Biochemist: How do you grip a surface where greasy leucines lie among acidic and polar side chains, with helices giving way to loops? That is the problem posed by this site on NblA, the cyanobacterial phycobilisome degradation protein.

Target sequence: MNASLNSLPVAPALSIEAIVEQVFRSGFLSLQQENLINELLFQRRYSEADLEMLDRLTLALLNQQVEADKPSVAKAA

Starting minibinder, 89 residues: MSEEEEERFNIMEILAFIREVKEILRSNPELDDEQKEYILRRVEEMKKSLEEYIEEYAESDDDDYRLIEIIKFIIEELEELAKILKELR

This is the structural model for those sequences.
């Protein structure tokens, strides 16, 4: 069924757990990492361990323990 | 400013938004009405998108209880922001 896109479900290097570990090591969550995590969630490509790490990242972001790219919240002035 | 833009569902973008709004409210709680209305509109749109996600995916495939809990926590954070913003009237 799958064609040349069989490599899309690459579990070892691009799991949510791996991405979150990279973020905690660097202290910074990039837009590319955000998009990657969101795509994995949308594709339902995650395990319980992945979601546990996502939960930790969520708290770290809200407690400002990790930096992230700023969204556009202010007016365009 | 009346351009119609549809945002795709993005949990991580919503978290970044919440984080930034909390910083703005903490450092400068006095917002002008235009900023307040913009933020409230974004909060309601994001909350609605998350609620729709829960309804469709939880009904069809209910193996994602942990993700649903995370999303519900995010919805609670959005509701908290909306409450604070409305009280700043």
């Amino acid at each position: 069924m799958n064609a040349s896109l069989n490599s899309l479900p690459v579990a070892p290097a691009l799991s949510i757990e791996a991405i979150v570990e990279q973020v905690f090591r660097s202290g910074f969550l990039s837009l590319q990492q955000e998009n990657l995590i969101n795509e994995l969630l949308f594709q339902r490509r995650y395990s319980e361990a992945d979601l546990e790490m996502l939960d930790r990242l969520t708290l770290a972001l809200l407690n400002q323990q990790v930096e992230a790219d700023k969204p556009s919240v202010a007016k365009a002035a | 400013m009346s351009e119609e833009e549809e945002e795709r569902f993005n949990i991580m973008e919503i978290l970044a938004f919440i984080r930034e709004v909390k910083e703005i409210l903490r450092s400068n709680p006095e917002l002008d009405d235009e900023q307040k209305e913009y933020i409230l509109r974004r909060v309601e749109e994001m909350k609605k998108s998350l609620e729709e996600y829960i309804e469709e995916y939880a009904e069809s495939d209910d193996d994602d209880y942990r993700l649903i809990e995370i999303i519900k926590f995010i919805i609670e954070e959005l509701e908290e922001l909306a409450k604070i913003l409305k009280e700043l009237r």

Structural biologist: The binder has to cover the nonpolar patches while leaving the polar groups with partners or water. All the structures and binding effects here are computed, not measured.

Biochemist: Each round mutates the best design so far and is compared with it. What does binder isoleucine 11 to tyrosine do?

Structural biologist: The predicted effect is neutral, so isoleucine stays. In the first helix, Ile11 touches target Leu41 and makes a backbone hydrogen bond to Asn38. Tyrosine keeps Leu41, reaches Leu54 and bonds to Thr58, but the Asn38 bond goes, as does binder Ile70's contact with Leu54. The changes may cancel.

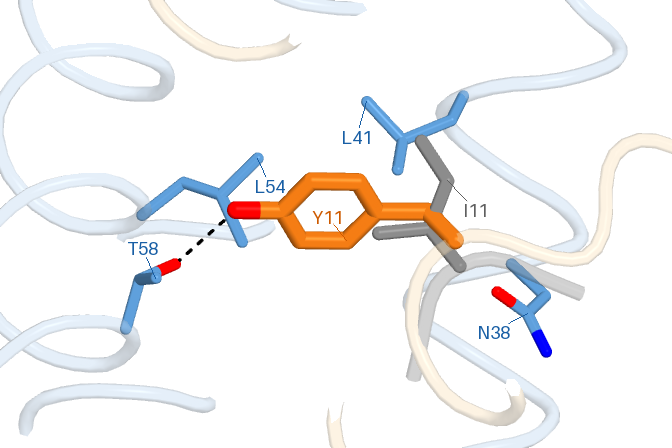
Isoleucine 11 to tyrosine near target Asn38, Leu41, Leu54 and Thr58, with the old side chain gray, the new one orange and target residues blue. These views use one predicted model apiece and draw its polar contacts as dashes; some don't hold up in repeat predictions, and the text doesn't count them.

Biochemist: And next door, methionine 12 to glutamine?

Structural biologist: That is predicted to destabilize the complex and is dropped. Met12 lies against target Glu34, Ile37 and Leu57. Glutamine trades Leu57 for Leu29, and binder Arg19 loses its hold on Leu61. A polar amide probably suits this largely greasy spot less well than methionine.

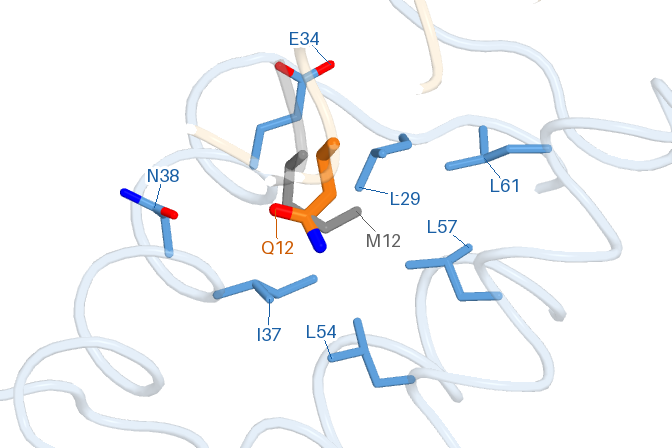
Methionine 12 to glutamine, with target Leu29, Glu34, Ile37 and Leu57.

Biochemist: In the second helix, isoleucine 39 to asparagine?

Structural biologist: No real change is predicted, and it isn't kept. Packing against target Val73 gives way to a hydrogen bond with the backbone of Lys75, apparently an even exchange.

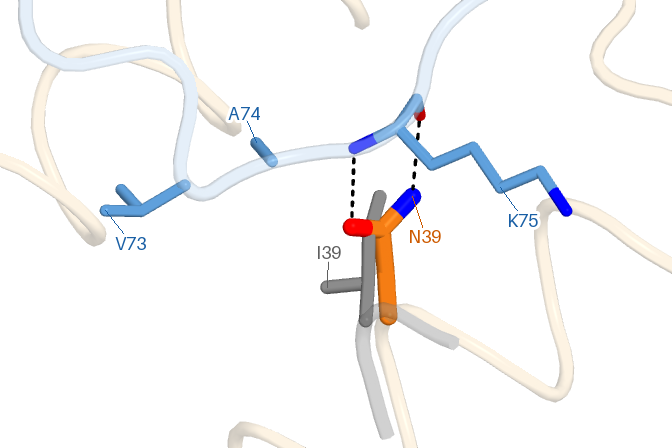
Isoleucine 39 to asparagine, with target Val73, Ala74 and Lys75.

Biochemist: What about arginine 19 to lysine, in the first helix?

Structural biologist: A predicted gain, and Lys19 is carried forward. Arginine forms a salt bridge with target Glu67 and bonds to the backbones of Leu61 and Val66. Lysine gives those up, but still touches Leu61, rests against Glu67 and Gln64, and hydrogen-bonds to Gln64. The charge is unchanged, so the slimmer tip may simply fit this loop better.

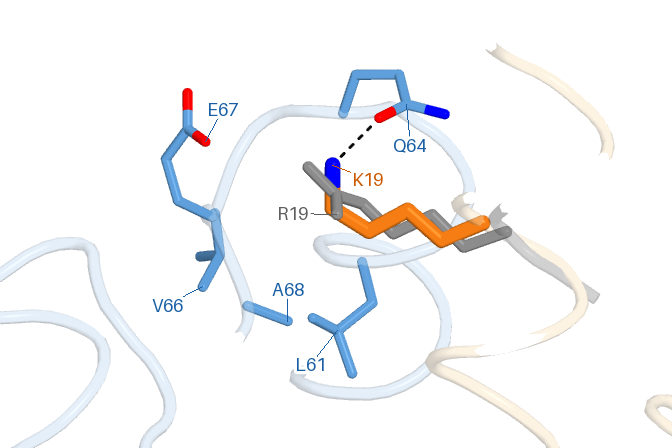
Arginine 19 to lysine, with target Leu61, Gln64, Val66 and Glu67.

Biochemist: Tyrosine 57 to lysine, in the second helix?

Structural biologist: About as likely to bind, by the model, so tyrosine remains. Its ring lies against target Arg44, whereas lysine puts like charges close together. New contacts elsewhere, including binder Met12 with target Asn38, may offset the repulsion.

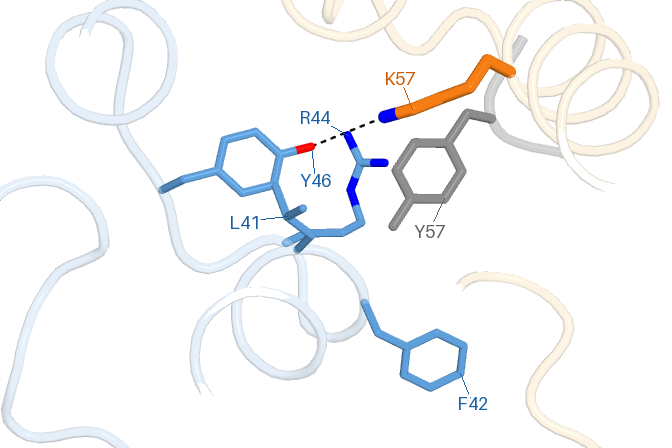
Tyrosine 57 to lysine, with target Arg44 and Tyr46.

Biochemist: Take two together: arginine 8 to glutamine and alanine 16 to leucine.

Structural biologist: The pair makes little predicted difference and is set aside. In the opening loop, Gln8 loses arginine's contacts with target Glu39 and Phe42. In the first helix, Leu16 swaps alanine's contact with target Pro71 for Leu29, Glu34, Leu61 and Ala68. One mutation could be masking the other.

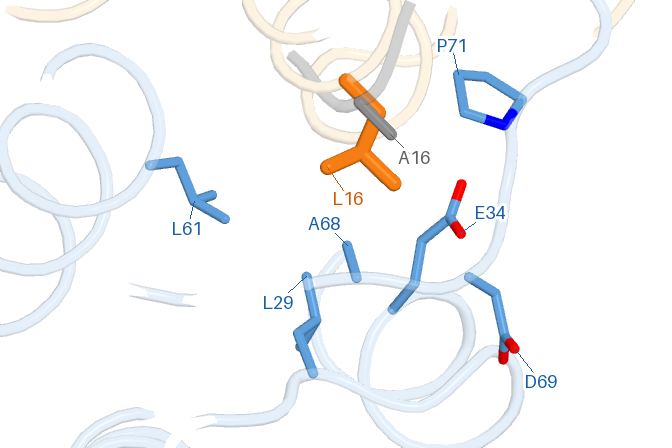
Alanine 16 to leucine, with target Leu29, Glu34, Leu61, Ala68 and Pro71.

Biochemist: And alanine 16 to valine with leucine 25 to phenylalanine?

Structural biologist: Neither a predicted gain nor a loss, so neither is retained. Val16 touches target Ala68 instead of Pro71, and position 25, in the same helix, has no lasting target contact with either side chain. Binder Ile24 and Ile39 both slip off target Val73.

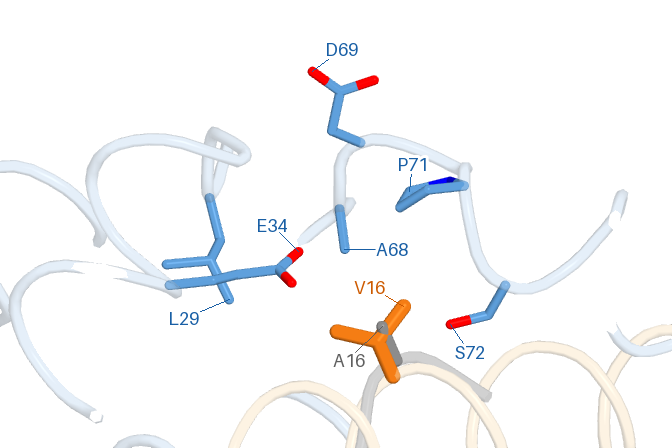
Alanine 16 to valine, with target Ala68 and Pro71.

Biochemist: Leucine 15 to tryptophan with tyrosine 53 to glutamine?

Structural biologist: A large predicted loss, and both are discarded. Leu15 in the first helix nestles against target Thr58, Leu61 and Leu62, while Tyr53 in the second only grazes Leu41. The mutant cannot be placed reliably on the target, so I can't describe new contacts. Tryptophan may be too bulky, but losing the tyrosine could also matter.

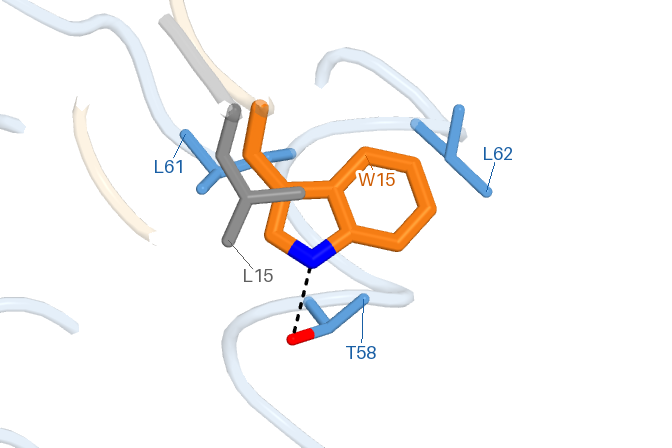
Leucine 15 to tryptophan, with target Thr58, Leu61 and Leu62.

Biochemist: Asparagine 10 to proline with leucine 15 to isoleucine?

Structural biologist: Together they are predicted to stabilize the complex, and both join Lys19. Pro10, just before the first helix, still touches target Asn38 but lacks asparagine's hydrogen bond to Asn35. Ile15 holds Thr58 and Leu61, though here not Leu62. Binder Met12 gains a backbone bond to Asn38, and Lys19 one to the backbone of Val66. Proline may stiffen the start of the helix, but I can't divide the credit.

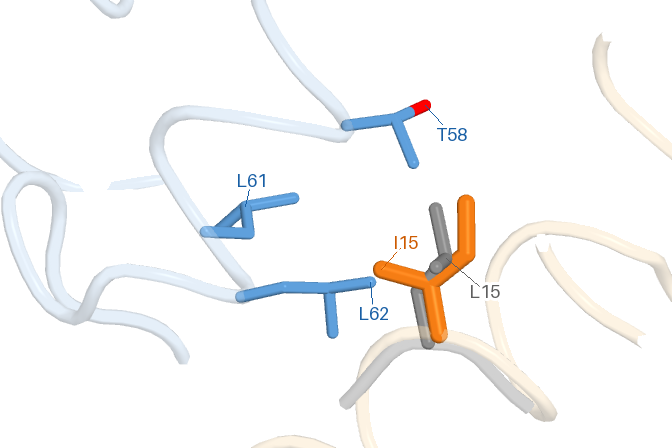
Leucine 15 to isoleucine, with target Thr58, Leu61 and Leu62.

Biochemist: What of isoleucine 11 to proline?

Structural biologist: The prediction hardly moves, and Ile11 stays. Both side chains touch target Leu41, as tyrosine does, so this position seems to accept varied shapes that cover that leucine.

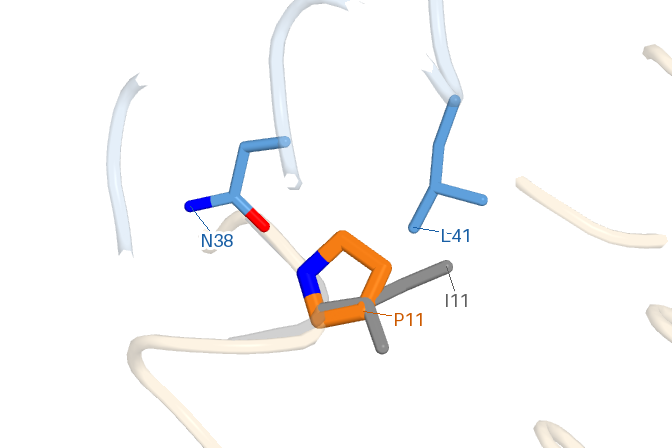
Isoleucine 11 to proline, with target Asn38 and Leu41.

Biochemist: Isoleucine 39 to arginine with glutamate 77 to leucine?

Structural biologist: Far less likely to bind, by the model, so both are dropped. Arg39 loses target Val73 and finds no stable partner. Leu77, in the third helix, touches target Leu62 just as glutamate does. Binder Ala16 and Glu20 also come away from target Pro71. Asparagine at 39 gives up the Val73 packing harmlessly, so that alone is an unlikely cause, and neither mutation can be singled out.

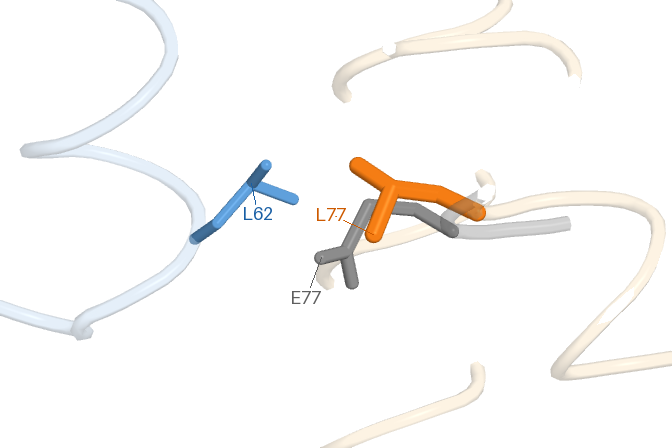
Glutamate 77 to leucine, with target Leu62.

Biochemist: Aspartate 64 to tyrosine, in the loop before the third helix?

Structural biologist: Its predicted effect is negligible, and aspartate stays. Asp64 makes a salt bridge with target Arg44 and a hydrogen bond to Tyr46. Tyrosine lies against both, so packing may stand in for the polar bonds.

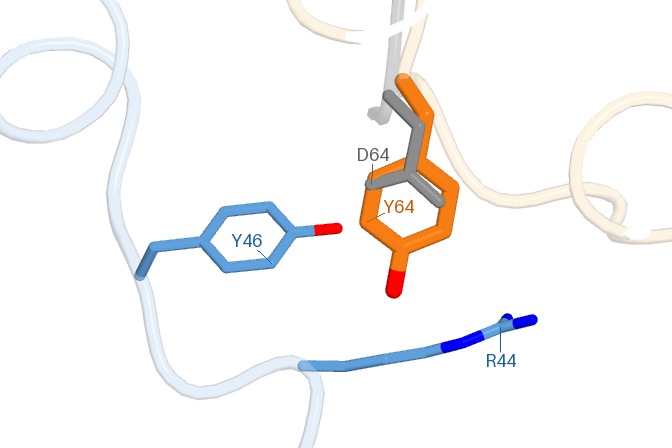
Aspartate 64 to tyrosine, with target Arg44 and Tyr46.

Biochemist: Arginine 42 to isoleucine, in the second helix?

Structural biologist: The predicted effect is positive, and Ile42 enters the best design so far. Arginine has no persistent target contact, and isoleucine only brushes Val73, which explains little. Elsewhere, binder Ile39 leaves Val73, Phe17 and Glu20 reach Ala74, and Glu20 forms a salt bridge with Lys70. The benefit may be indirect, through a better seating of the target's tail.

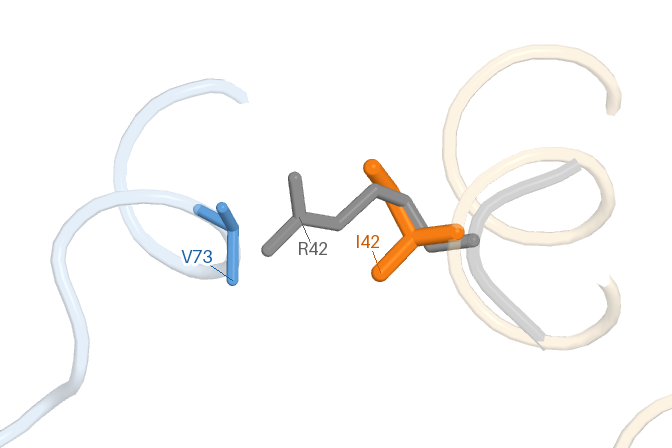
Arginine 42 to isoleucine, with target Val73.

Biochemist: Arginine 66 to lysine, in the third helix?

Structural biologist: Predicted stability is much the same, so arginine remains. Arg66 forms salt bridges with target Glu48 and Asp55 and touches Leu51 and Glu52. Lysine retains only Asp55 and Leu51, suggesting that either positive side chain serves this acidic patch.

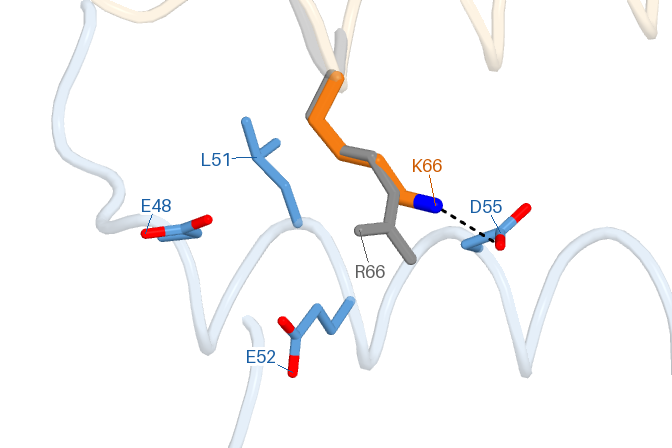
Arginine 66 to lysine, with target Glu48, Leu51, Glu52 and Asp55.

Biochemist: Alanine 16 to arginine with tyrosine 57 to leucine?

Structural biologist: A predicted loss, and neither is kept. Arg16 leaves target Pro71 for Ala68 and a salt bridge with Glu34. Leu57 lacks tyrosine's hydrogen bond to the Leu41 backbone and scarcely reaches Arg44 or Tyr46. Binder Phe17 also loses Val73 and Ala74, and Glu20 its bridge to Lys70. Loosening the tail may outweigh the new ion pair, though either mutation could be responsible.

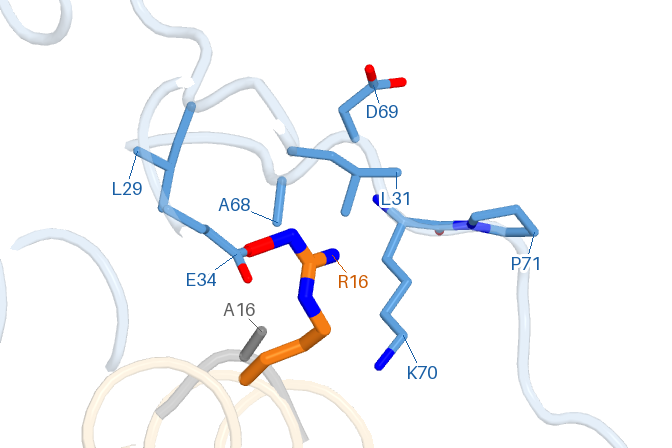
Alanine 16 to arginine, with target Glu34, Ala68 and Pro71.

Biochemist: Phenylalanine 17 to leucine, in the first helix?

Structural biologist: The complex is predicted to be destabilized, so Phe17 stays. The ring covers target Val73 and Ala74, whereas leucine touches Pro71 instead. Binder Glu20 also loses Ala74 and its bridge to Lys70. The broad ring probably helps hold the tail in place.

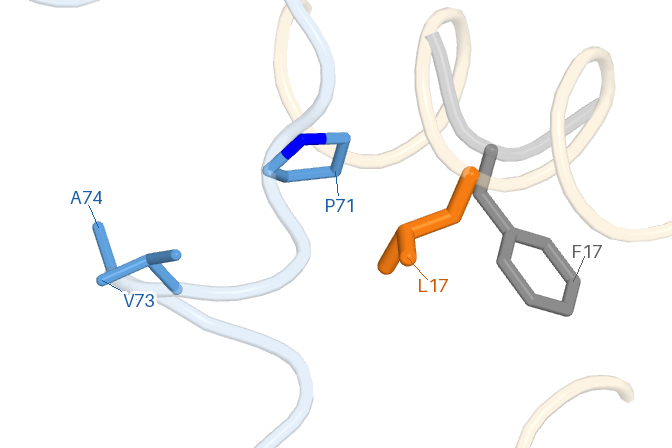
Phenylalanine 17 to leucine, with target Pro71, Val73 and Ala74.

Biochemist: Isoleucine 39 to methionine?

Structural biologist: No appreciable predicted effect, and it isn't adopted. Ile39 now rests on target Ala77, which methionine only skims, while binder Phe9 and Ile42 pick up Val73. As with asparagine, the position looks forgiving.

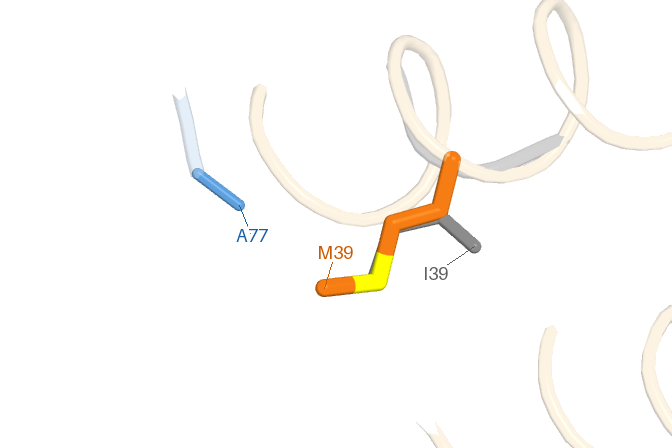
Isoleucine 39 to methionine, with target Ala77.

Biochemist: Which design comes out best overall?

Structural biologist: The one with arginine 19 to lysine, asparagine 10 to proline, leucine 15 to isoleucine and arginine 42 to isoleucine. By the model, it is far more likely to bind than the start, and its interface is confidently predicted.

Final sequence: MSEEEEERFPIMEIIAFIKEVKEILRSNPELDDEQKEYILRIVEEMKKSLEEYIEEYAESDDDDYRLIEIIKFIIEELEELAKILKELR

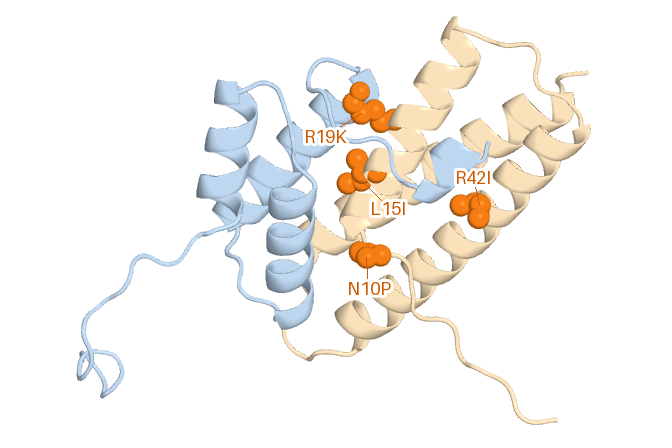
The final complex, with the target pale blue, the binder pale orange and side chains that differ from the start as orange spheres.

Biochemist: So what does this target want from a binder?

Structural biologist: The predictions favor nonpolar cover for its helices: binder Met12 against target Ile37, Ile11 and Leu67 against Leu41, and Ile15, Ile18 and Phe73 around the patch formed by Thr58, Leu61 and Leu62, though the roles of 18, 67 and 73 rest on contacts alone. They favor Pro10 together with Ile15, lysine at 19 beside target Gln64, and a positive charge at 66 near Asp55. For the target's tail, they favor an aromatic ring at 17, Glu20 paired with Lys70, and isoleucine over arginine at 42.

Binder positions 11, 39 and 64 tolerate some variety. The predictions argue against glutamine at 12 and leucine at 17, and against three pairs: Trp15 with Gln53, Arg39 with Leu77, and Arg16 with Leu57. Throughout, a new contact is worth judging alongside what it displaces elsewhere.